Engineer: The target is an opioid growth factor receptor-related protein from Halomonas: AFANDESLRMNHRHSLDVMLAFFGLMREEHHVQALPTLNMREHIWLKRGGHNHLRISRIIRSLHLCHQPALATAFQQAVIEIGTQQGVVSEQSVGYWRAVRLTAWHEARQ

The starting antibody Fv, with heavy (H:) and light (L:) chains each numbered sequentially, is: VH: QVQLVESGGGVVQPGRSLRLSCAASGFTFSSYAMHWVRQAPGKGLEWVALITDDGSFKYYADSVKGRFTISRDNSKNTVYLQVNTLRAEDTALYYCAREPENDDGIPDFNLAYWGQGTLVTVSS VL: QSVLTQPPSVSAAPGQMVTISCSGSSSIMFFSEVSWYQHLPGTAPKLLIYDNSKRPSGIPDRFSGSKSGTSVTLGITGLQTGDEADYYCGTDGDSEDGMVFGGGTKLTVL

Predicted structure:
């Protein structure tokens, strides 16, 4: 398992880049930013109402589970900043995104 | 110990409505997201809707958007599915389901506990 | 709209093994965890496997799950006549915050 950890992390980064483009975002190393084509009509995660908001939370968790915490943090910060500055995401969605973390047991969030 | 008991099914004509209920016991209901899943005769399982633990988000399958409404009453340990403008293809056994214990409240779509279902038949 | 694809049926004799595949779009396979359900006639579905490969308490280890790239499988060894059932994979939907199931696989134990 450990012999292929970097290969698995690289596959996750590629998959993240595919999902970022779906969201109207892009990545350079550990920095995530909006594409010039980002707009609320096509990138509906920007809307109030939770479009893809659970998937965003699970992406953040997946990056932590795959031992990529810097990228997890960068993605988390980007969706919060872009979602609130260029979209109308709710405080509740932002709250869920901020609360996401890796746990092997169930008390870490307390 | 976890129990989920669905009710409210029946035979109805197309275009009519029903309210399905799922009474929960054996756990702290307000800490869990709840789901509805249905199975039409001779078909596979189809996810229908979910509601977050506090009711702040509701999610629906495309096949039911605009016609079905999920809700919950945490004081009564009950989740509801209002099924409006019923069509023949909505005929199904409707299950209520709960996720396993988790510590961050985010639905993982692992449906660990299921009720026995309530049958909705849409027939003219 | 994304669909999880399973073979419609598999069969084998008691004591043998089978595998049941589940496939979907790359976005589902890279960022989502897959669960497996057993549905015996006249009962509620039962969670067999979650997070690709973990077994809930009470599920025997002859049930196993794996995910490699876009290939997701349920393995059942030491088949028993009581294993005759429909089996479903499930995970979040492609572009929606929600869940999708595969079409189901009917296992016949001959």
């Amino acid at each position: 398992a450990f012999a292929n950890d970097e290969s698995l992390r690289m596959n996750h980064r590629h998959s993240l880049d595919v999902m970022l483009a779906f969201f109207g975002l892009m990545r350079e190393e550990h920095h995530v930013q909006a594409l010039p084509t980002l707009n609320m009509r096509e990138h509906i995660w920007l809307k109030r109402g939770g479009h893809n908001h659970l998937r965003i939370s699970r992406i953040i968790r997946s990056l932590h589970l795959c031992h990529q915490p810097a990228l997890a943090t960068a993605f988390q910060q980007a969706v919060i900043e872009i979602g609130t500055q260029q979209g109308v995401v709710s405080e509740q969605s932002v709250g869920y995104w901020r609360a996401v973390r890796l746990t092997a047991w169930h008390e870490a969030r307390q | 110990q976890v129990q989920l008991v669905e009710s409210g099914g029946g035979v109805v004509q197309p275009g009519r409505s029903l309210r399905l209920s799922c009474a929960a016991s054996g756990f702290t209901f307000s800490s869990y997201a709840m789901h509805w899943v249905r199975q039409a005769p001779g078909k596979g399982l189809e996810w229908v809707a979910l509601i977050t633990d506090d009711g702040s988000f509701k999610y629906y399958a495309d096949s039911v958007k605009g016609r079905f409404t999920i809700s919950r009453d945490n004081s009564k340990n009950t989740v509801y599915l209002q099924v409006n403008t019923l069509r023949a293809e909505d005929t199904a056994l409707y299950y209520c389901a709960r996720e396993p214990e988790n510590d961050d409240g985010i639905p993982d779509f692992n449906l660990a506990y299921w009720g026995q279902g309530t049958l909705v038949t849409v027939s003219s | 709209q994304s669909v999880l694809t399973q073979p419609p049926s598999v069969s084998a004799a008691p004591g043998q093994m089978v595998t049941i595949s589940c496939s979907g779009s790359s976005s589902i396979m890279f960022f989502s965890e897959v669960s497996w359900y057993q549905h015996l006639p006249g009962t509620a579905p039962k969670l067999l496997i979650y997070d690709n490969s973990k077994r809930p308490s009470g599920i025997p280890d002859r049930f196993s799950g794996s995910k490699s790239g876009t290939s997701v499988t349920l393995g059942i060894t030491g088949l028993q006549t009581g294993d005759e059932a429909d089996y479903y994979c499930g995970t979040d939907g492609d572009s929606e915050d929600g869940m999708v199931f595969g079409g189901g696989t009917k296992l016949t134990v001959l």

Analyst: All structures and outcomes here are computed predictions, untested by experiment.

Engineer: After H:L50I + H:P107R + L:F31N, does binding go down?

Analyst: Yes, predicted binding goes down. In the starting design, our reference, L:Phe31 nestles among target Ser15, Leu16, Met19, Ile59 and Ser62, while H:Pro107 rests on target Leu54 and H:Leu50 grazes it. The candidate cannot be placed reliably. Polar asparagine probably suits the greasy pocket around L:Phe31 poorly, but any of these swaps could be responsible.

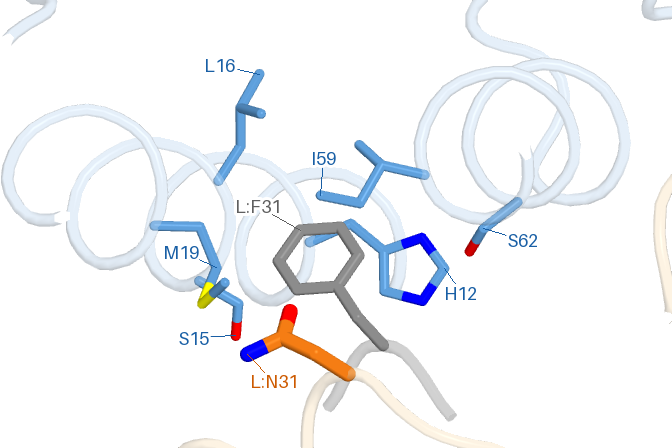
L:F31N is overlaid on the reference pose near target Leu16, Met19 and Ile59, with the old side chain gray, the new one orange and target residues blue. Only one of the repeated predictions is pictured each time, with dashes for its possible hydrogen bonds; the text follows the consensus of the predictions, so the two can differ.

Engineer: Where does L:F31V land relative to the reference?

Analyst: Below it in the predictions, with no dependable binding arrangement. Valine is hydrophobic but short, so it may fail to span target Leu16, Met19 and Ile59 as phenylalanine does.

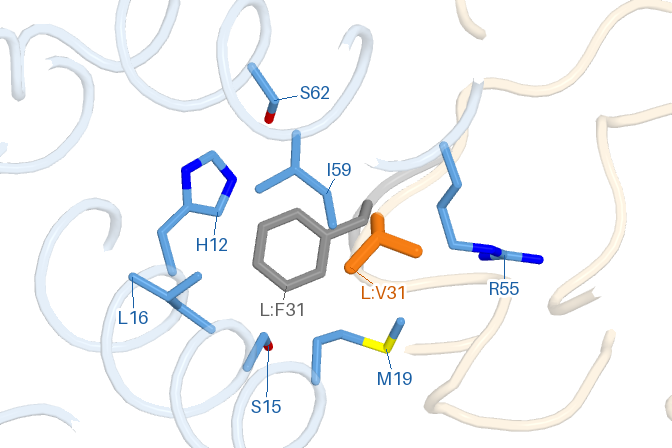
L:F31V is overlaid on the reference pose near target Leu16, Met19 and Ile59.

Engineer: Does H:D53Y make this a weaker binder?

Analyst: It is predicted to be stronger, in fact, and becomes the reference. Aspartate only brushes target Tyr96, whereas tyrosine lies against it, plausibly burying more aromatic surface. The heavy chain's third loop also gains contacts with target Thr103 and Trp105, although L:Asp92 loses its salt bridge to target Arg55.

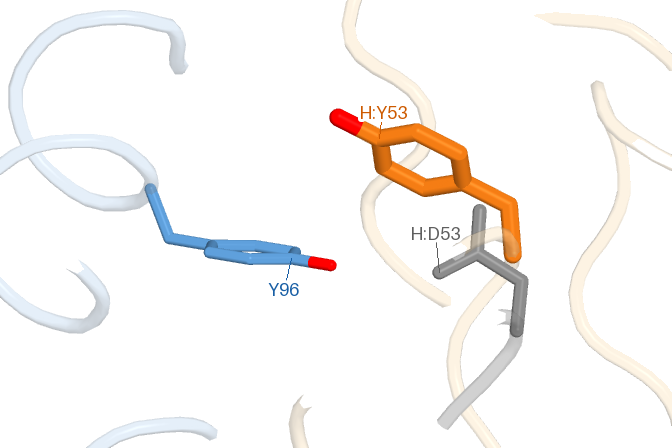
H:D53Y appears beside target Tyr96.

Engineer: Does H:F57Y damage the interface?

Analyst: No, predicted binding holds about level, and the reference stays. H:Phe57 touches target Gly50, Gln92, Ser93 and Tyr96. Tyrosine keeps the Tyr96 contact and hydrogen-bonds to target Ser90 and Ser93, apparently an even trade for the packing it gives up.

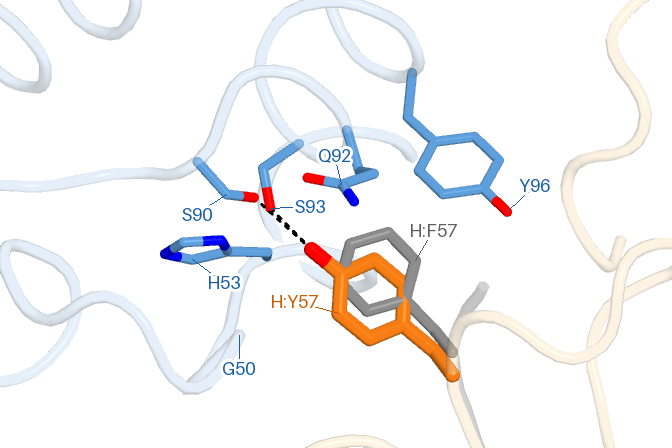
H:F57Y appears with target Ser90, Ser93 and Tyr96.

Engineer: Suppose H:T52F + L:F31Y were present. Would the binder be poorer?

Analyst: Yes, it is predicted to be poorer, and its placement becomes uncertain. H:Thr52 already meets target Tyr96, so phenylalanine may crowd it. Tyrosine at light position 31 would bring a hydroxyl to the largely nonpolar pocket at target Leu16 and Ile59. Either could hurt.

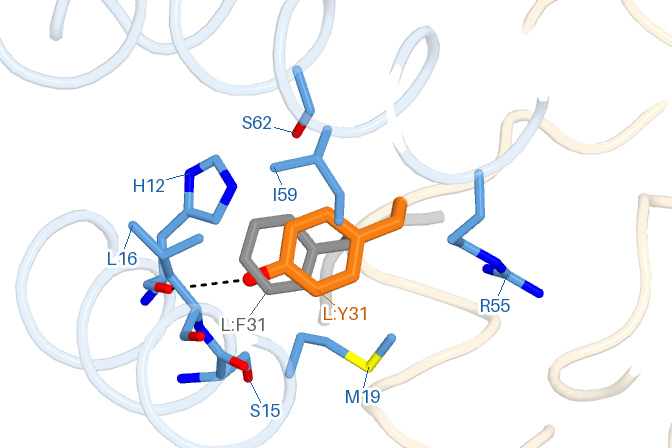
L:F31Y appears with target Leu16, Met19 and Ile59.

Engineer: After H:F57S + L:F31L + L:S32I, does binding drop?

Analyst: No, predicted binding rises, and all three swaps enter the reference. L:Leu31 keeps most of phenylalanine's pocket contacts, with backbone hydrogen bonds to target His12 and Ser62. L:Ile32 reaches target Arg58 and Ile59, where serine made no lasting contact. H:Ser57 gives up the ring's packing, and H:Tyr53 loosens from target Tyr96. The light-chain gains may outweigh those losses, though no swap is isolated.

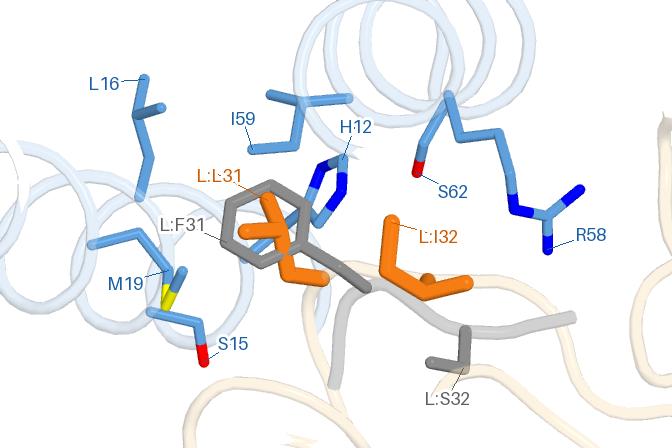
L:F31L + L:S32I appear with target Leu16, Met19, Arg58 and Ile59.

Engineer: Where does L:M29L + L:S95D land against the reference?

Analyst: Above it in the predictions, so both carry forward. Light position 29 makes no stable target contact either way, and position 95 only skims target Arg55 before and after. Aspartate may complement that positive charge, but the contacts do not explain the gain.

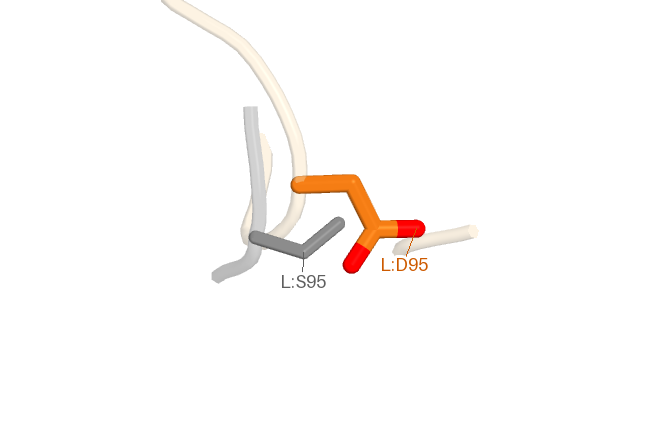
L:S95D appears with no target residue near enough to draw.

Engineer: Does H:T52H + H:I106P weaken the binder?

Analyst: Yes, it is predicted to be far weaker. Histidine meets target Tyr96 more fully than threonine, and proline keeps isoleucine's contacts with target Ser57, Tyr96 and Val100. However, the binder shifts: H:Ser56 loses its hydrogen bond to Tyr96, and target Arg61 pairs with L:Asp51 instead of H:Asp104. Proline may distort the loop, or histidine may displace the binder.

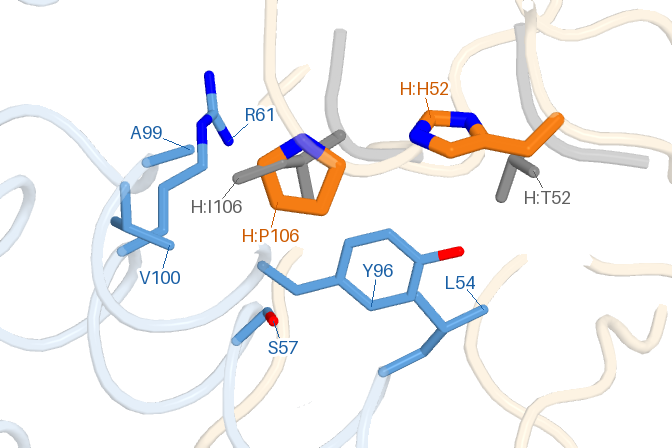
H:T52H + H:I106P appear with target Ser57, Tyr96 and Val100.

Engineer: Does H:Y53F + L:T91R harm the interface?

Analyst: Yes, predicted binding suffers greatly, and no convincing complex emerges. H:Tyr53 only grazes target Tyr96 in this reference, and L:Thr91 has no persistent target contact. A bulky positive arginine near target Arg58 could cause crowding and repulsion, though the lost tyrosine hydroxyl may also matter.

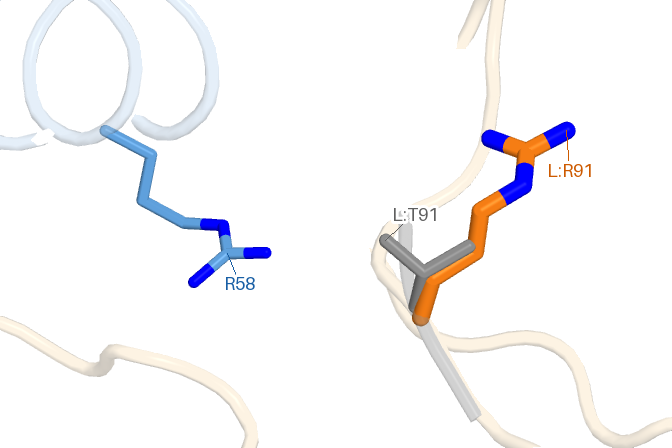
L:T91R is overlaid on the reference pose near target Arg58.

Engineer: Suppose the candidate carries H:D104K + L:L31E + L:G93Y. Is it a poorer binder?

Analyst: Yes, far poorer by prediction, with no trustworthy placement. Each swap has a plausible cost. Lysine reverses the charge that pairs with target Arg61, glutamate puts a charge in leucine's hydrophobic pocket, and tyrosine adds bulk where glycine's backbone bonds to target Arg55.

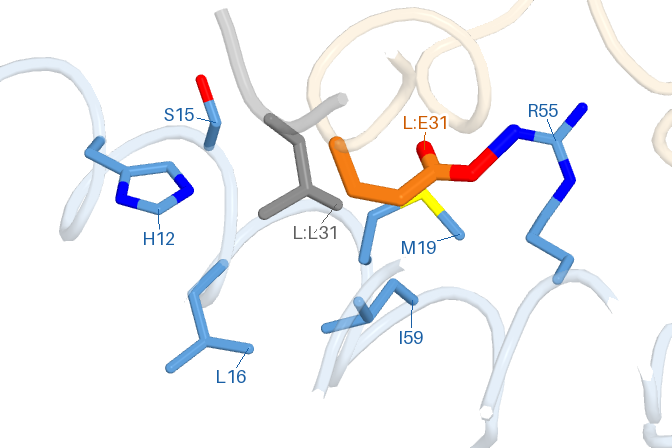
L:L31E appears with target Leu16, Met19 and Ile59.

Engineer: With L:S27R + L:L31Y, does binding fall?

Analyst: Yes, predicted binding falls sharply, leaving the binder's position unresolved. L:Ser27 sits against target Val18, where arginine may be too large, and L:Leu31 occupies the pocket by target Met19 and Ile59. Both candidates with tyrosine there fare worse, suggesting a poor fit, but neither tests it alone.

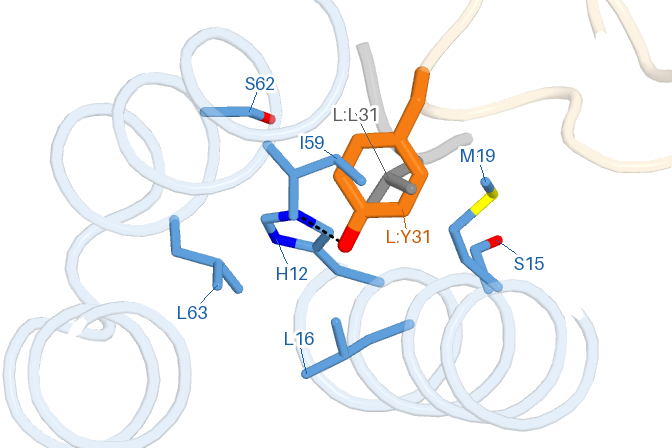
L:L31Y appears with target Leu16, Met19, Ile59 and Leu63.

Engineer: Where does H:S57F + H:D108L stand relative to the reference?

Analyst: Above it, as predicted binding goes, and it becomes the reference. Serine only brushes target Tyr96, while the restored phenylalanine covers target Gly50, Leu54, Gln92, Ser93 and Tyr96. H:Leu108 still leans on target Arg61 but loses aspartate's salt bridge to it and hydrogen bond to target His106. Arg61 also parts from H:Asp104 and pairs with L:Asp51. The ring may drive the gain, so leucine's own value is unclear.

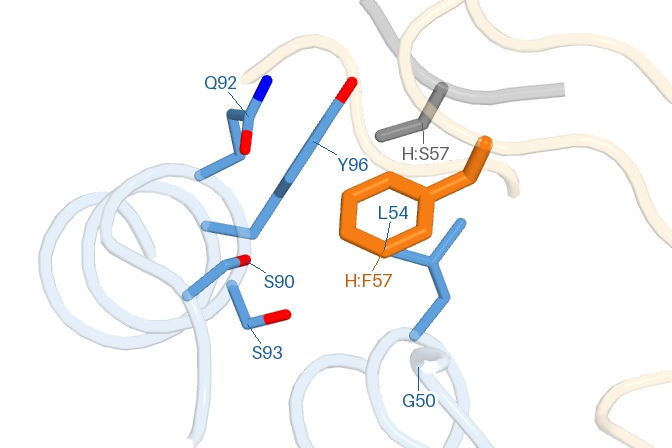
H:S57F appears with target Gly50, Leu54, Gln92, Ser93 and Tyr96.

Engineer: Does H:F57S + H:P100R give a weaker binder?

Analyst: Yes, a weaker one is predicted. Serine loses all the ring's contacts. H:Pro100 lies against target Trp105, whereas arginine scarcely reaches target Glu107, and L:Tyr50 also leaves Trp105. New hydrogen bonds from H:Asp54 and H:Ser56 to target Gln92 apparently cannot offset the lost packing.

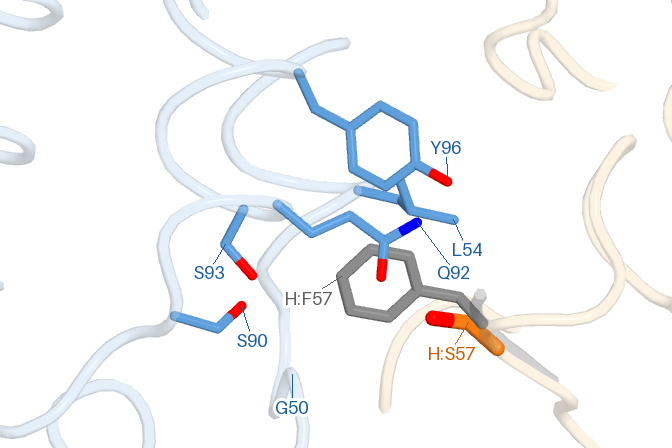
H:F57S appears with target Leu54, Gln92 and Tyr96.

Engineer: Does H:P100A + L:D97L damage the interface?

Analyst: Yes, binding is expected to suffer. Alanine loses proline's contact with target Trp105. L:Asp97 hydrogen-bonds to the target backbone from Asn52 through Arg55 and forms a salt bridge with target Arg58, while leucine merely grazes Arg55. A carboxylate suits the exposed amides at the start of a helix, so its loss probably matters, though alanine may share the blame.

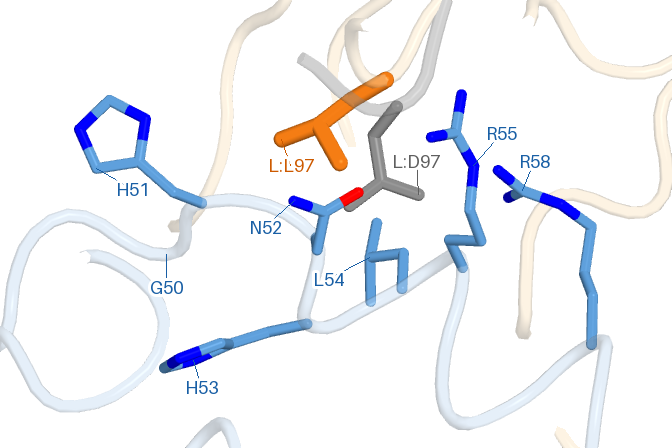
L:D97L appears with target Asn52, His53, Leu54, Arg55 and Arg58.

Engineer: Which design is best overall?

Analyst: The one carrying H:D53Y + H:D108L + L:M29L + L:F31L + L:S32I + L:S95D, with heavy position 57 back to phenylalanine. It is predicted to be far better than the start, with a confidently modelled interface: VH: QVQLVESGGGVVQPGRSLRLSCAASGFTFSSYAMHWVRQAPGKGLEWVALITYDGSFKYYADSVKGRFTISRDNSKNTVYLQVNTLRAEDTALYYCAREPENDDGIPLFNLAYWGQGTLVTVSS VL: QSVLTQPPSVSAAPGQMVTISCSGSSSILFLIEVSWYQHLPGTAPKLLIYDNSKRPSGIPDRFSGSKSGTSVTLGITGLQTGDEADYYCGTDGDDEDGMVFGGGTKLTVL

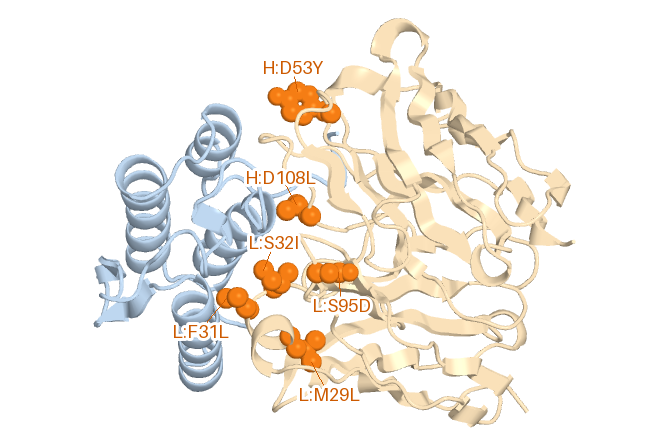
The final complex has the target in pale blue, the binder in pale orange and side chains that differ from the start as orange spheres.

Engineer: What does this target want from a binder?

Analyst: The predictions favor hydrophobic packing on its helices, supported by well-placed acids. On the light chain, that means L:Leu31 in the pocket of target Leu16, Met19 and Ile59, with L:Ile32 alongside. L:Asp92 and L:Asp97 hold the region around target Arg55 and Arg58, and L:Asp51 meets target Arg61.

On the heavy chain, they favor aromatic H:Tyr53 and H:Phe57 around target Tyr96, with tyrosine about as good at 57. Nonpolar H:Pro100, H:Ile106 and H:Pro107 cover target Trp105, Val100 and Leu54, respectively.

They disfavor valine at light position 31. With less certainty, because the swaps come in groups, they also disfavor asparagine, glutamate or tyrosine there, positive charges near the target's arginines, proline at heavy position 106, and replacing H:Pro100 or L:Asp97.